Varying a minibinder against an HTH Mu-type domain protein

The target is an HTH Mu-type domain-containing protein from Enterobacterales.

Target sequence: MNKEWYSAKELVGIGGFPSTPQAINQRAKSEGWRRQRRSGVQGKAVEYHISSFPQEVVDELLARDEQAQYLISSSQPEKVWYSILLQMSEEERQKVTSLILRIGINEFLRRLGD

Starting binder: SSRIMRRMERALERMTLAEKQSYVNLAPRVLELLANPELTLDEIERRIEELMEDFARRNPSPAAREMLEIASEMAQVLFDEVARERAAQ

In silico complex, binder last:
């Protein structure tokens, strides 16, 4: 596993962590988590290093990464897609799902030449 | 299955594990941009282009390019819908 830096959105609900990114950020401040600023899509992404997390959180993150790596080895589009979803936060998945549903799956496929 | 799903499967069969990982890293970032209401359409389009160019530079194989073309077609459909929704508000 090569991933060591996680955003608050990626940590929501992992192990015993809080269910909102704001609560994750507050905990990170109070506990002095190792952090960095990464030039991301939004330009303000702060990430936290896995060394700052309780063992039960580390264990869950590693298990999810192992599952994702297994799925990535597949040539089946649905398994690769599931691996993509595993890397997204719940909030991100909900936003993307909402966008696709607003289009409608049949219309989305029609526009793609199906 | 659908034509697009068959195209994806054919490309995936020819991609290396490293190329598949690169695609799995790319796709969430593109989707997050498209779903972000705080970015302008111009910013979304520019940022997606940057991500796609970076992928192409790192993964020059024909299979990876086919997968990138598929990703670009999907992103365009989603982008057009986001643009349409914003124009209606």
């Amino acid at each position: 596993m090569n991933k060591e830096w996680y955003s608050a959105k990626e940590l929501v609900g992992i192990g015993g962590f809080p269910s909102t990114p704001q609560a994750i950020n507050q905990r990170a401040k109070s506990e002095g988590w190792r952090r960095q600023r990464r030039s991301g899509v939004q330009g303000k992404a702060v990430e936290y290093h896995i060394s700052s997390f309780p063992q039960e959180v580390v264990d869950e993150l590693l298990a999810r990464d192992e599952q994702a790596q297994y799925l990535i080895s597949s040539s089946q589009p649905e398994k690769v897609w599931y691996s993509i979803l595993l890397q997204m936060s719940e909030e991100e998945r909900q936003k993307v799902t909402s966008l696709i549903l607003r289009i409608g799956i049949n219309e989305f496929l029609r526009r793609l030449g199906d | 299955s659908s034509r697009i799903m068959r195209r994806m499967e054919r490309a995936l069969e020819r991609m290396t594990l490293a190329e598949k990982q690169s695609y799995v890293n790319l796709a969430p970032r593109v989707l997050e941009l498209l779903a972000n209401p705080e970015l302008t359409l111009d910013e979304i389009e520019r940022r997606i282009e940057e991500l796609m160019e970076d992928f192409a530079r790192r993964n020059p194989s024909p299979a990876a390019r086919e997968m990138l073309e598929i990703a670009s077609e999907m992103a365009q459909v989603l982008f057009d819908e986001v643009a349409r929704e914003r124009a209606a508000q």

All structures and changes in binding described here are computed predictions, not measurements.

Step 1 applies V24F/R47H/L78H to the starting binder, our first incumbent, and is expected to hurt. V24, on binder helix 2, rests against target I72 and I84, while L78, on helix 4, meets target L99 and F108. R47, on helix 3, makes no consistent contact. The variant cannot be placed reliably on the target. A bulky ring at 24 or a polar one at 78 could spoil a hydrophobic fit.

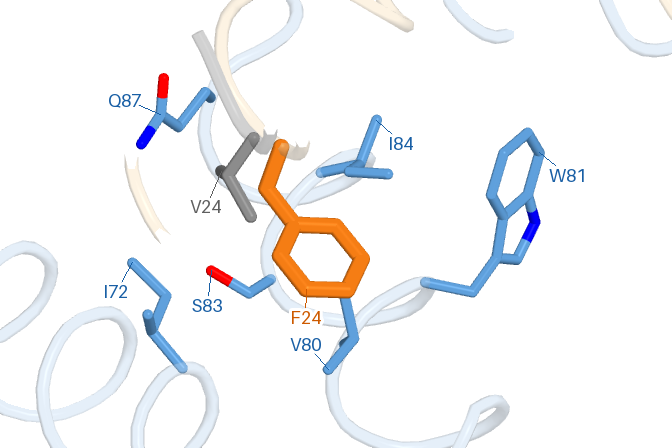
V24F overlaid on the incumbent's pose near target I72 and I84, with the old side chain gray, the new one orange and target residues blue. In every panel, a dashed line is a polar contact in that particular model; the text follows the consensus of the predictions, so the two can differ.

Step 2, M8G/K20A/A27Y, is expected to hurt. In the incumbent, M8 on helix 1 touches target P77, K20 hydrogen-bonds to the backbone of target S73 and S74, and A27 sits against target I84. The variant's position is uncertain, but it removes two contacting side chains and puts a large ring where a methyl group was. Any of these could be responsible.

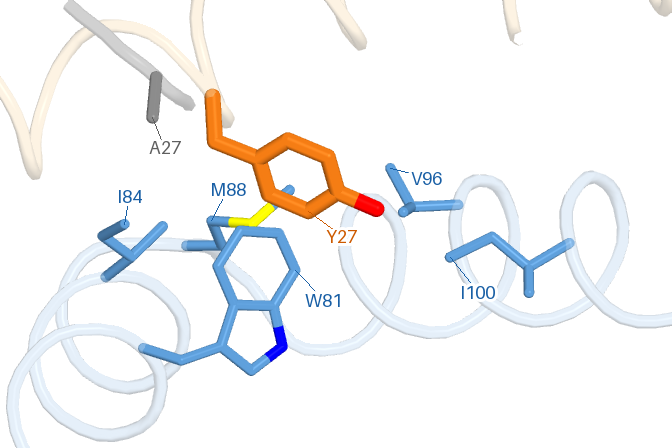
A27Y overlaid on the incumbent's pose, with target W81, I84 and M88.

Step 3 is E73R, which is expected to help greatly. The glutamate, on binder helix 4, only grazes target L112. Arginine lies against that leucine and hydrogen-bonds to its backbone. Its longer chain and hydrogen-bond donors plausibly suit this end of the target, where the acidic D114 may also favor a positive charge. Elsewhere, contacts shift, with binder V24 and P28 now reaching target Q87. This variant becomes the incumbent.

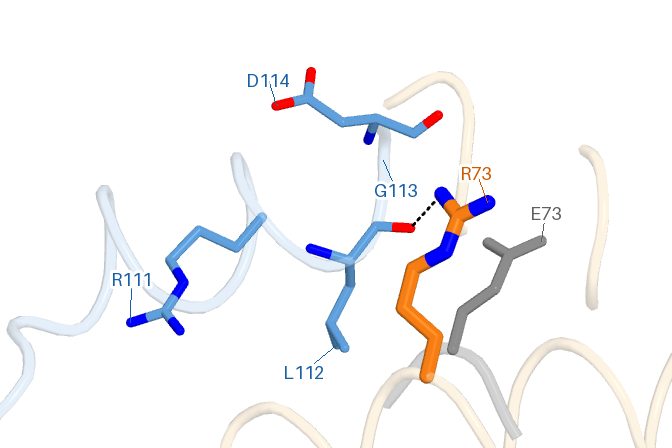
E73R beside target R111, L112, G113 and D114.

In step 4, M74I/E81W is expected to hurt badly. Both positions are on binder helix 4. M74 nestles among target W81, F108 and L112, and E81 touches target L99 and I103 while forming a salt bridge with R102. The new contacts are unclear. Tryptophan cannot keep the salt bridge, and branched isoleucine may fit less well than flexible methionine.

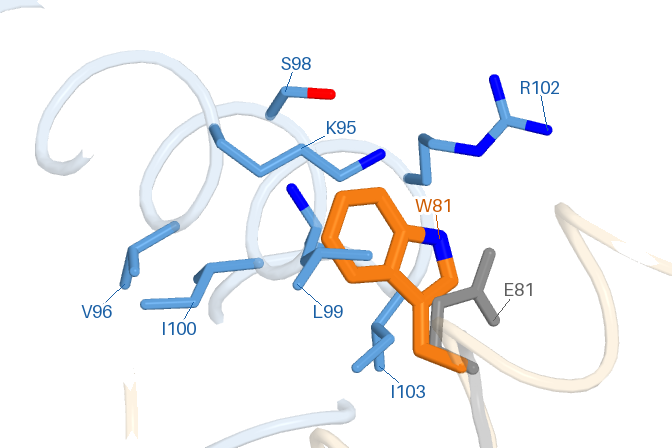
E81W on the incumbent's pose, near target L99, R102 and I103.

Step 5 brings R29Y/R47A/R73A, expected to hurt a great deal. Binder R29 and R47 have no lasting contact with the target, whereas R73 holds the side chain and backbone of target L112. Losing that hold is the natural suspect, although three mutations and an unresolved complex leave room for other causes.

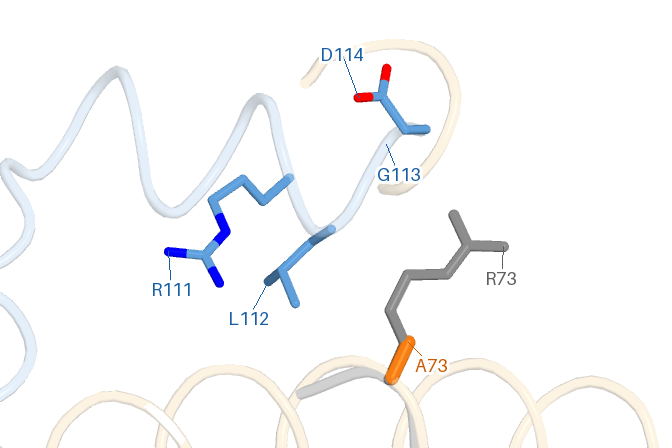
R73A superimposed on the incumbent's pose, beside target R111 and L112.

With I4Y/E9L, step 6 is expected to hurt severely. On the incumbent's helix 1, I4 contacts target L112 and G113, and E9 leans on target P77. No dependable arrangement emerges for the variant. Tyrosine may fit poorly in isoleucine's place, or position 9 may prefer a polar residue.

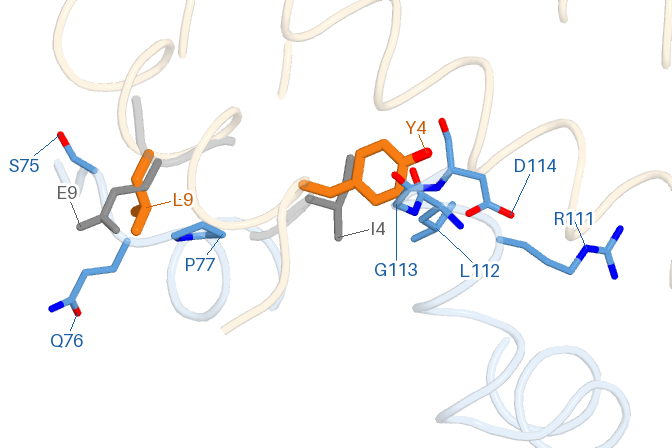
I4Y/E9L on the incumbent's pose, with target P77, L112 and G113.

Step 7 tries Y23R/E32Q/M74L, a combination expected to hurt substantially. Binder Y23 lies against target V80, so arginine brings charge to a nonpolar contact. Leucine reshapes the side chain facing target W81, F108 and L112. E32Q removes a negative charge close to target E92, which looks favorable, but any benefit is outweighed. The modelled complex is too uncertain to say more.

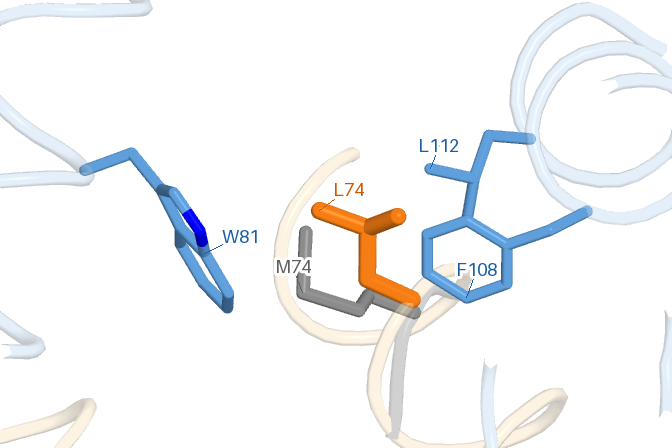
M74L overlaid on the incumbent's pose among target W81, F108 and L112.

V24L/L78H, in step 8, is expected to hurt sharply. The incumbent's V24 contacts target I72 and I84, and its L78 touches target F108. As in step 1, the variant has no clear placement. Both contain L78H, suggesting that histidine suits this hydrophobic patch poorly, but both also enlarge binder residue 24, so the effects cannot be separated.

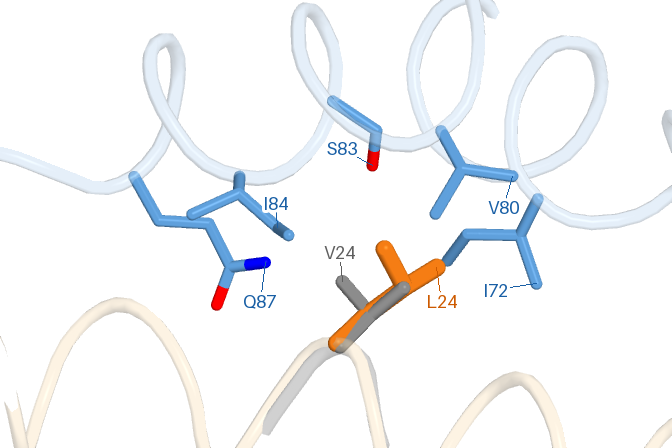
V24L on the incumbent's pose, near target I72, I84 and Q87.

Step 9 introduces V24M/V82M and is expected to help. Binder M24 keeps the contact with target I84 and reaches S83, giving up I72 and a backbone hydrogen bond to Q87. M82, on binder helix 4, meets target L99 as valine did. Methionine's flexibility may let it settle against these surfaces, but the contacts do not reveal which mutation matters. Both pass into the new incumbent, alongside R73.

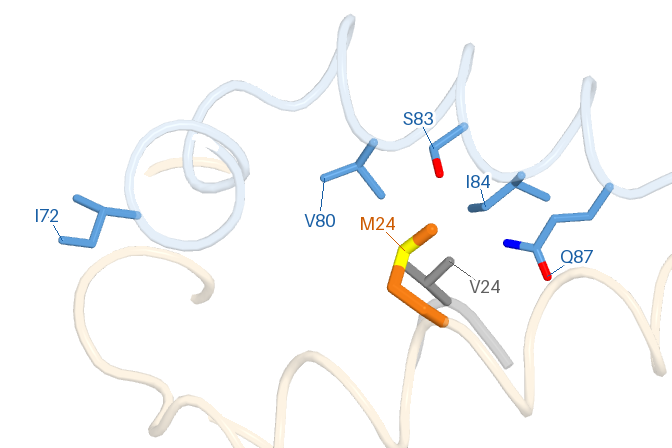
V24M with target I72, S83, I84 and Q87.

Step 10, L12S/R73I/V77I, is expected to hurt heavily. L12, on binder helix 1, spans target S75, P77 and V80, a surface that small, polar serine would struggle to cover. Binder R73 now hydrogen-bonds to the backbone of target R111, which an isoleucine side chain cannot do. V77I adds bulk beside target F108 and R111. Without a trustworthy structure, all remain possible causes.

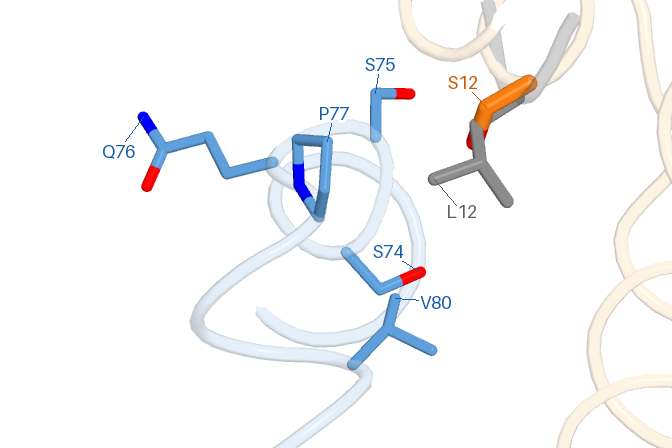
L12S superimposed on the incumbent's pose, by target S75, P77 and V80.

For step 11, A35I/M82V, little change in binding is expected. A35, on binder helix 2, touches target E92 and K95, and isoleucine extends that reach to V96. Valine at 82 still meets target L99. However, binder E81 and E85 lose their salt bridges to target R102 and K95, respectively, which may offset the added contact. The incumbent stays.

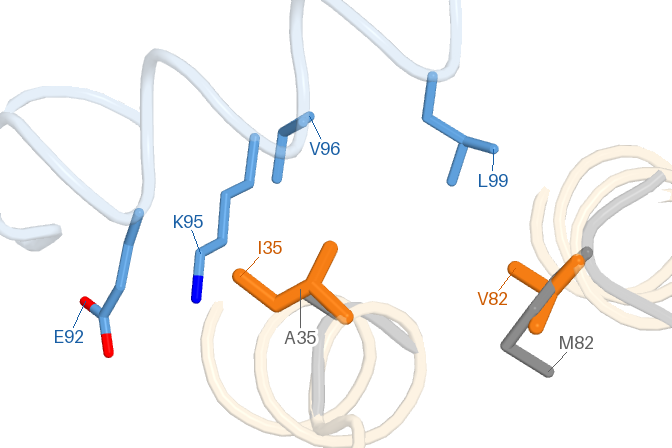
A35I/M82V near target E92, K95, V96 and L99, with the incumbent laid onto the new pose.

Step 12 makes the single mutation I4N, and it is expected to hurt greatly. The incumbent's I4 rests on target L112. Asparagine is similar in size but polar, and the variant finds no well-defined position. This hydrophobic contact therefore seems more important than its modest extent suggests, though an effect on the binder's own fold is also possible.

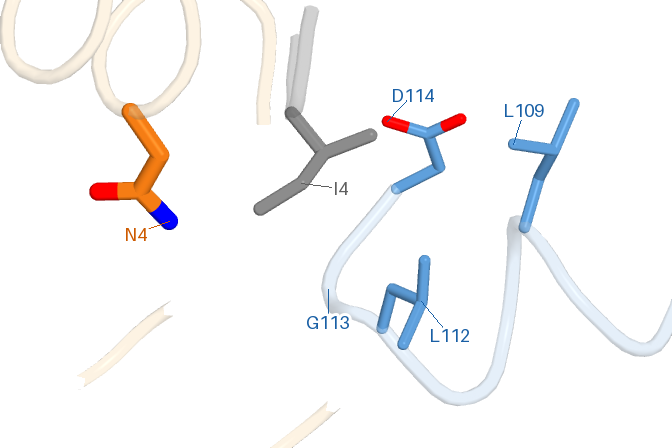
I4N on the incumbent's pose, beside target L109, L112 and G113.

In step 13, A35W/E85D is expected to hurt. Tryptophan reaches target K95, V96 and L99, while the shorter aspartate on binder helix 4 keeps the salt bridge to target R102 but drops the one to K95. Further along the interface, binder Y23 loses target V80, and binder M24 loses target S83 and I84. The large ring may gain its local contacts by displacing the rest of helix 2, though E85D could share the blame.

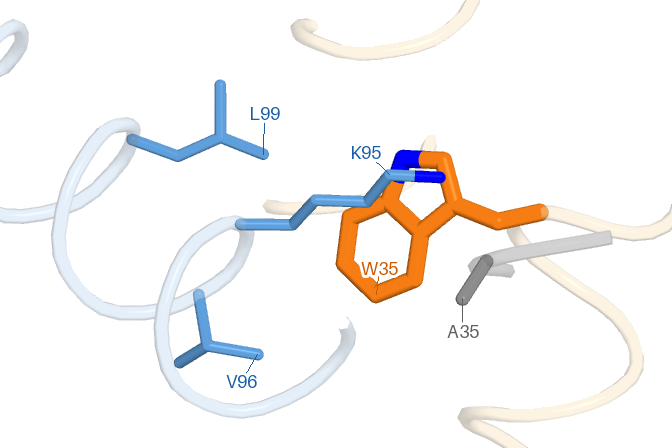
A35W with target K95, V96 and L99, the incumbent overlaid on the new pose.

Step 14 is M82V alone, expected to leave binding about the same. Either side chain contacts target L99, and binder K20 regains a contact with target I72. Methionine's extra length thus appears dispensable, at least while the binder carries M24. The incumbent keeps M82.

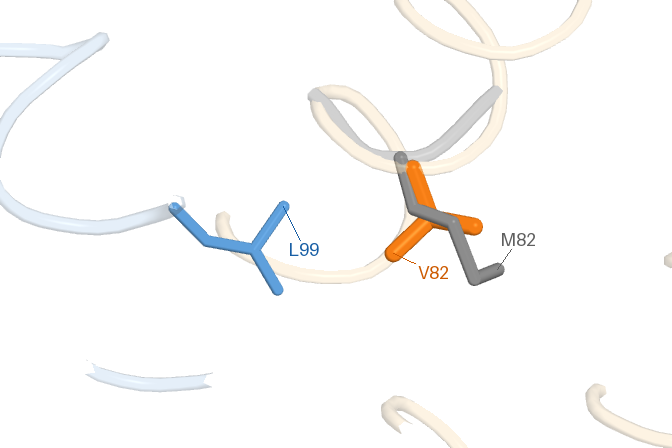
M82V beside target L99, with the incumbent superimposed on the new pose.

Step 15 pairs M24V/A35I and is expected neither to help nor to hurt appreciably. Valine recovers target I72 and the backbone hydrogen bond to Q87 while giving up S83. Isoleucine again adds target V96, and binder E85 again loses its salt bridge to target K95. The exchanges seem to balance, and the incumbent is unchanged.

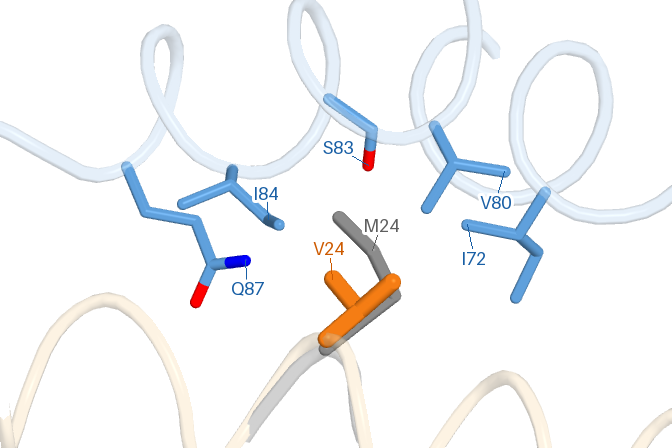
M24V near target I72, S83, I84 and Q87, with the incumbent laid onto the new pose.

Step 17's predecessor, step 16, combines R3K/M74I/L78Y and is expected to hurt badly. Binder R3 only brushes target G113 and D114, so the conservative switch to lysine seems the least likely cause. Binder M74 and L78 both contact target F108, and a branched residue next to a larger, more polar ring could disrupt that cluster. The variant's own contacts cannot be established.

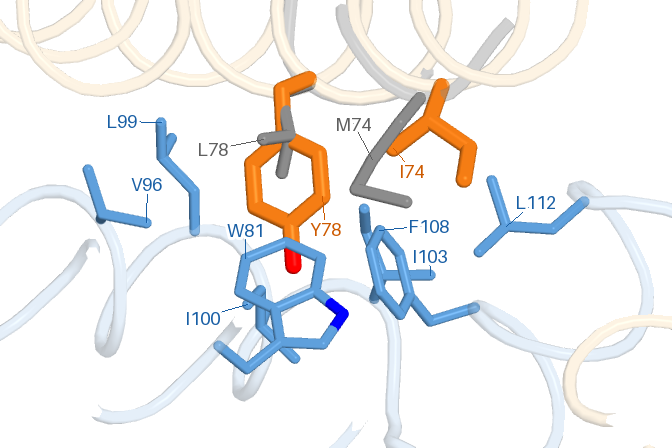
M74I/L78Y on the incumbent's pose, among target W81, L99, F108 and L112.

Step 17, M24V/E32R/A35I, is expected to help. E32, on binder helix 2, held a negative charge close to target E92. Arginine turns that repulsion into a salt bridge and also hydrogen-bonds to the backbone of target Q87. Binder V24 and I35 make the same contacts as in step 15. That variant was roughly neutral and differs only at position 32, so E32R accounts for the predicted gain in this background. All three mutations enter the incumbent.

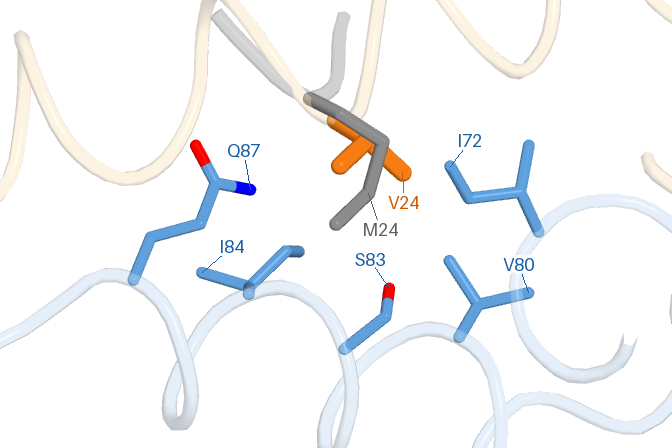
M24V with target I72, V80, S83, I84 and Q87.

In step 18, M74Q is expected to hurt. Methionine contacts target W81, F108 and L112, whereas glutamine only skims W81. The two side chains have similar lengths, so the likely problem is a polar amide in a hydrophobic pocket. The mutation is not kept.

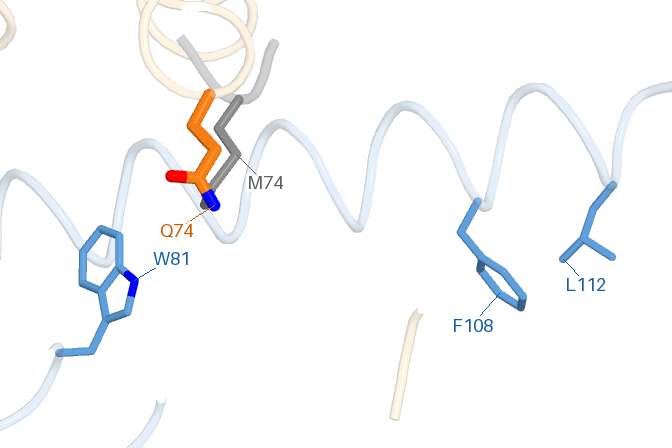
M74Q among target W81, F108 and L112.

The best design overall comes from step 17. It differs from the start by E32R/A35I/E73R/V82M, a set expected to help binding greatly.

Its sequence is: SSRIMRRMERALERMTLAEKQSYVNLAPRVLRLLINPELTLDEIERRIEELMEDFARRNPSPAAREMLEIASRMAQVLFDEMARERAAQ

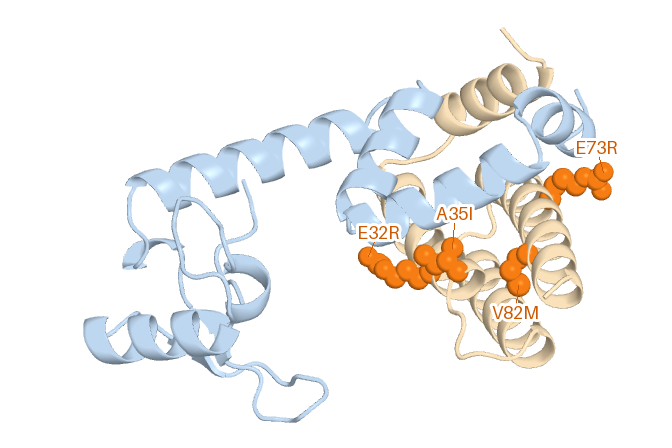
The whole final complex, with the target pale blue, the binder pale orange and side chains that differ from the start as orange spheres.

The predictions favor a hydrophobic binder face with two well-placed arginines. Binder R73 reaches the target backbone around R111 and L112, and binder R32 pairs with target E92. The clearest hydrophobic preferences are binder I4 against target L112 and binder M74 among target W81, F108 and L112. A polar replacement at either is enough to weaken predicted binding.

Evidence from combined mutations, which is less specific, supports keeping binder L12 by target P77 and V80, binder K20 by the backbone of target S73 and S74, and binder L78 against target F108. It likewise supports keeping Y23 and a small residue at 27 on binder helix 2, and glutamates at binder 81 and 85 near target R102. Binder positions 24 and 82 accept valine or methionine, and 35 accepts alanine or isoleucine. Every variant with a new aromatic ring at binder 4, 24, 27, 35, 78 or 81 is predicted to bind worse, although none tests the ring alone. Overall, the predictions favor avoiding extra aromatic bulk or polarity in the hydrophobic contacts, and matching the target's charges and backbone groups around their edges.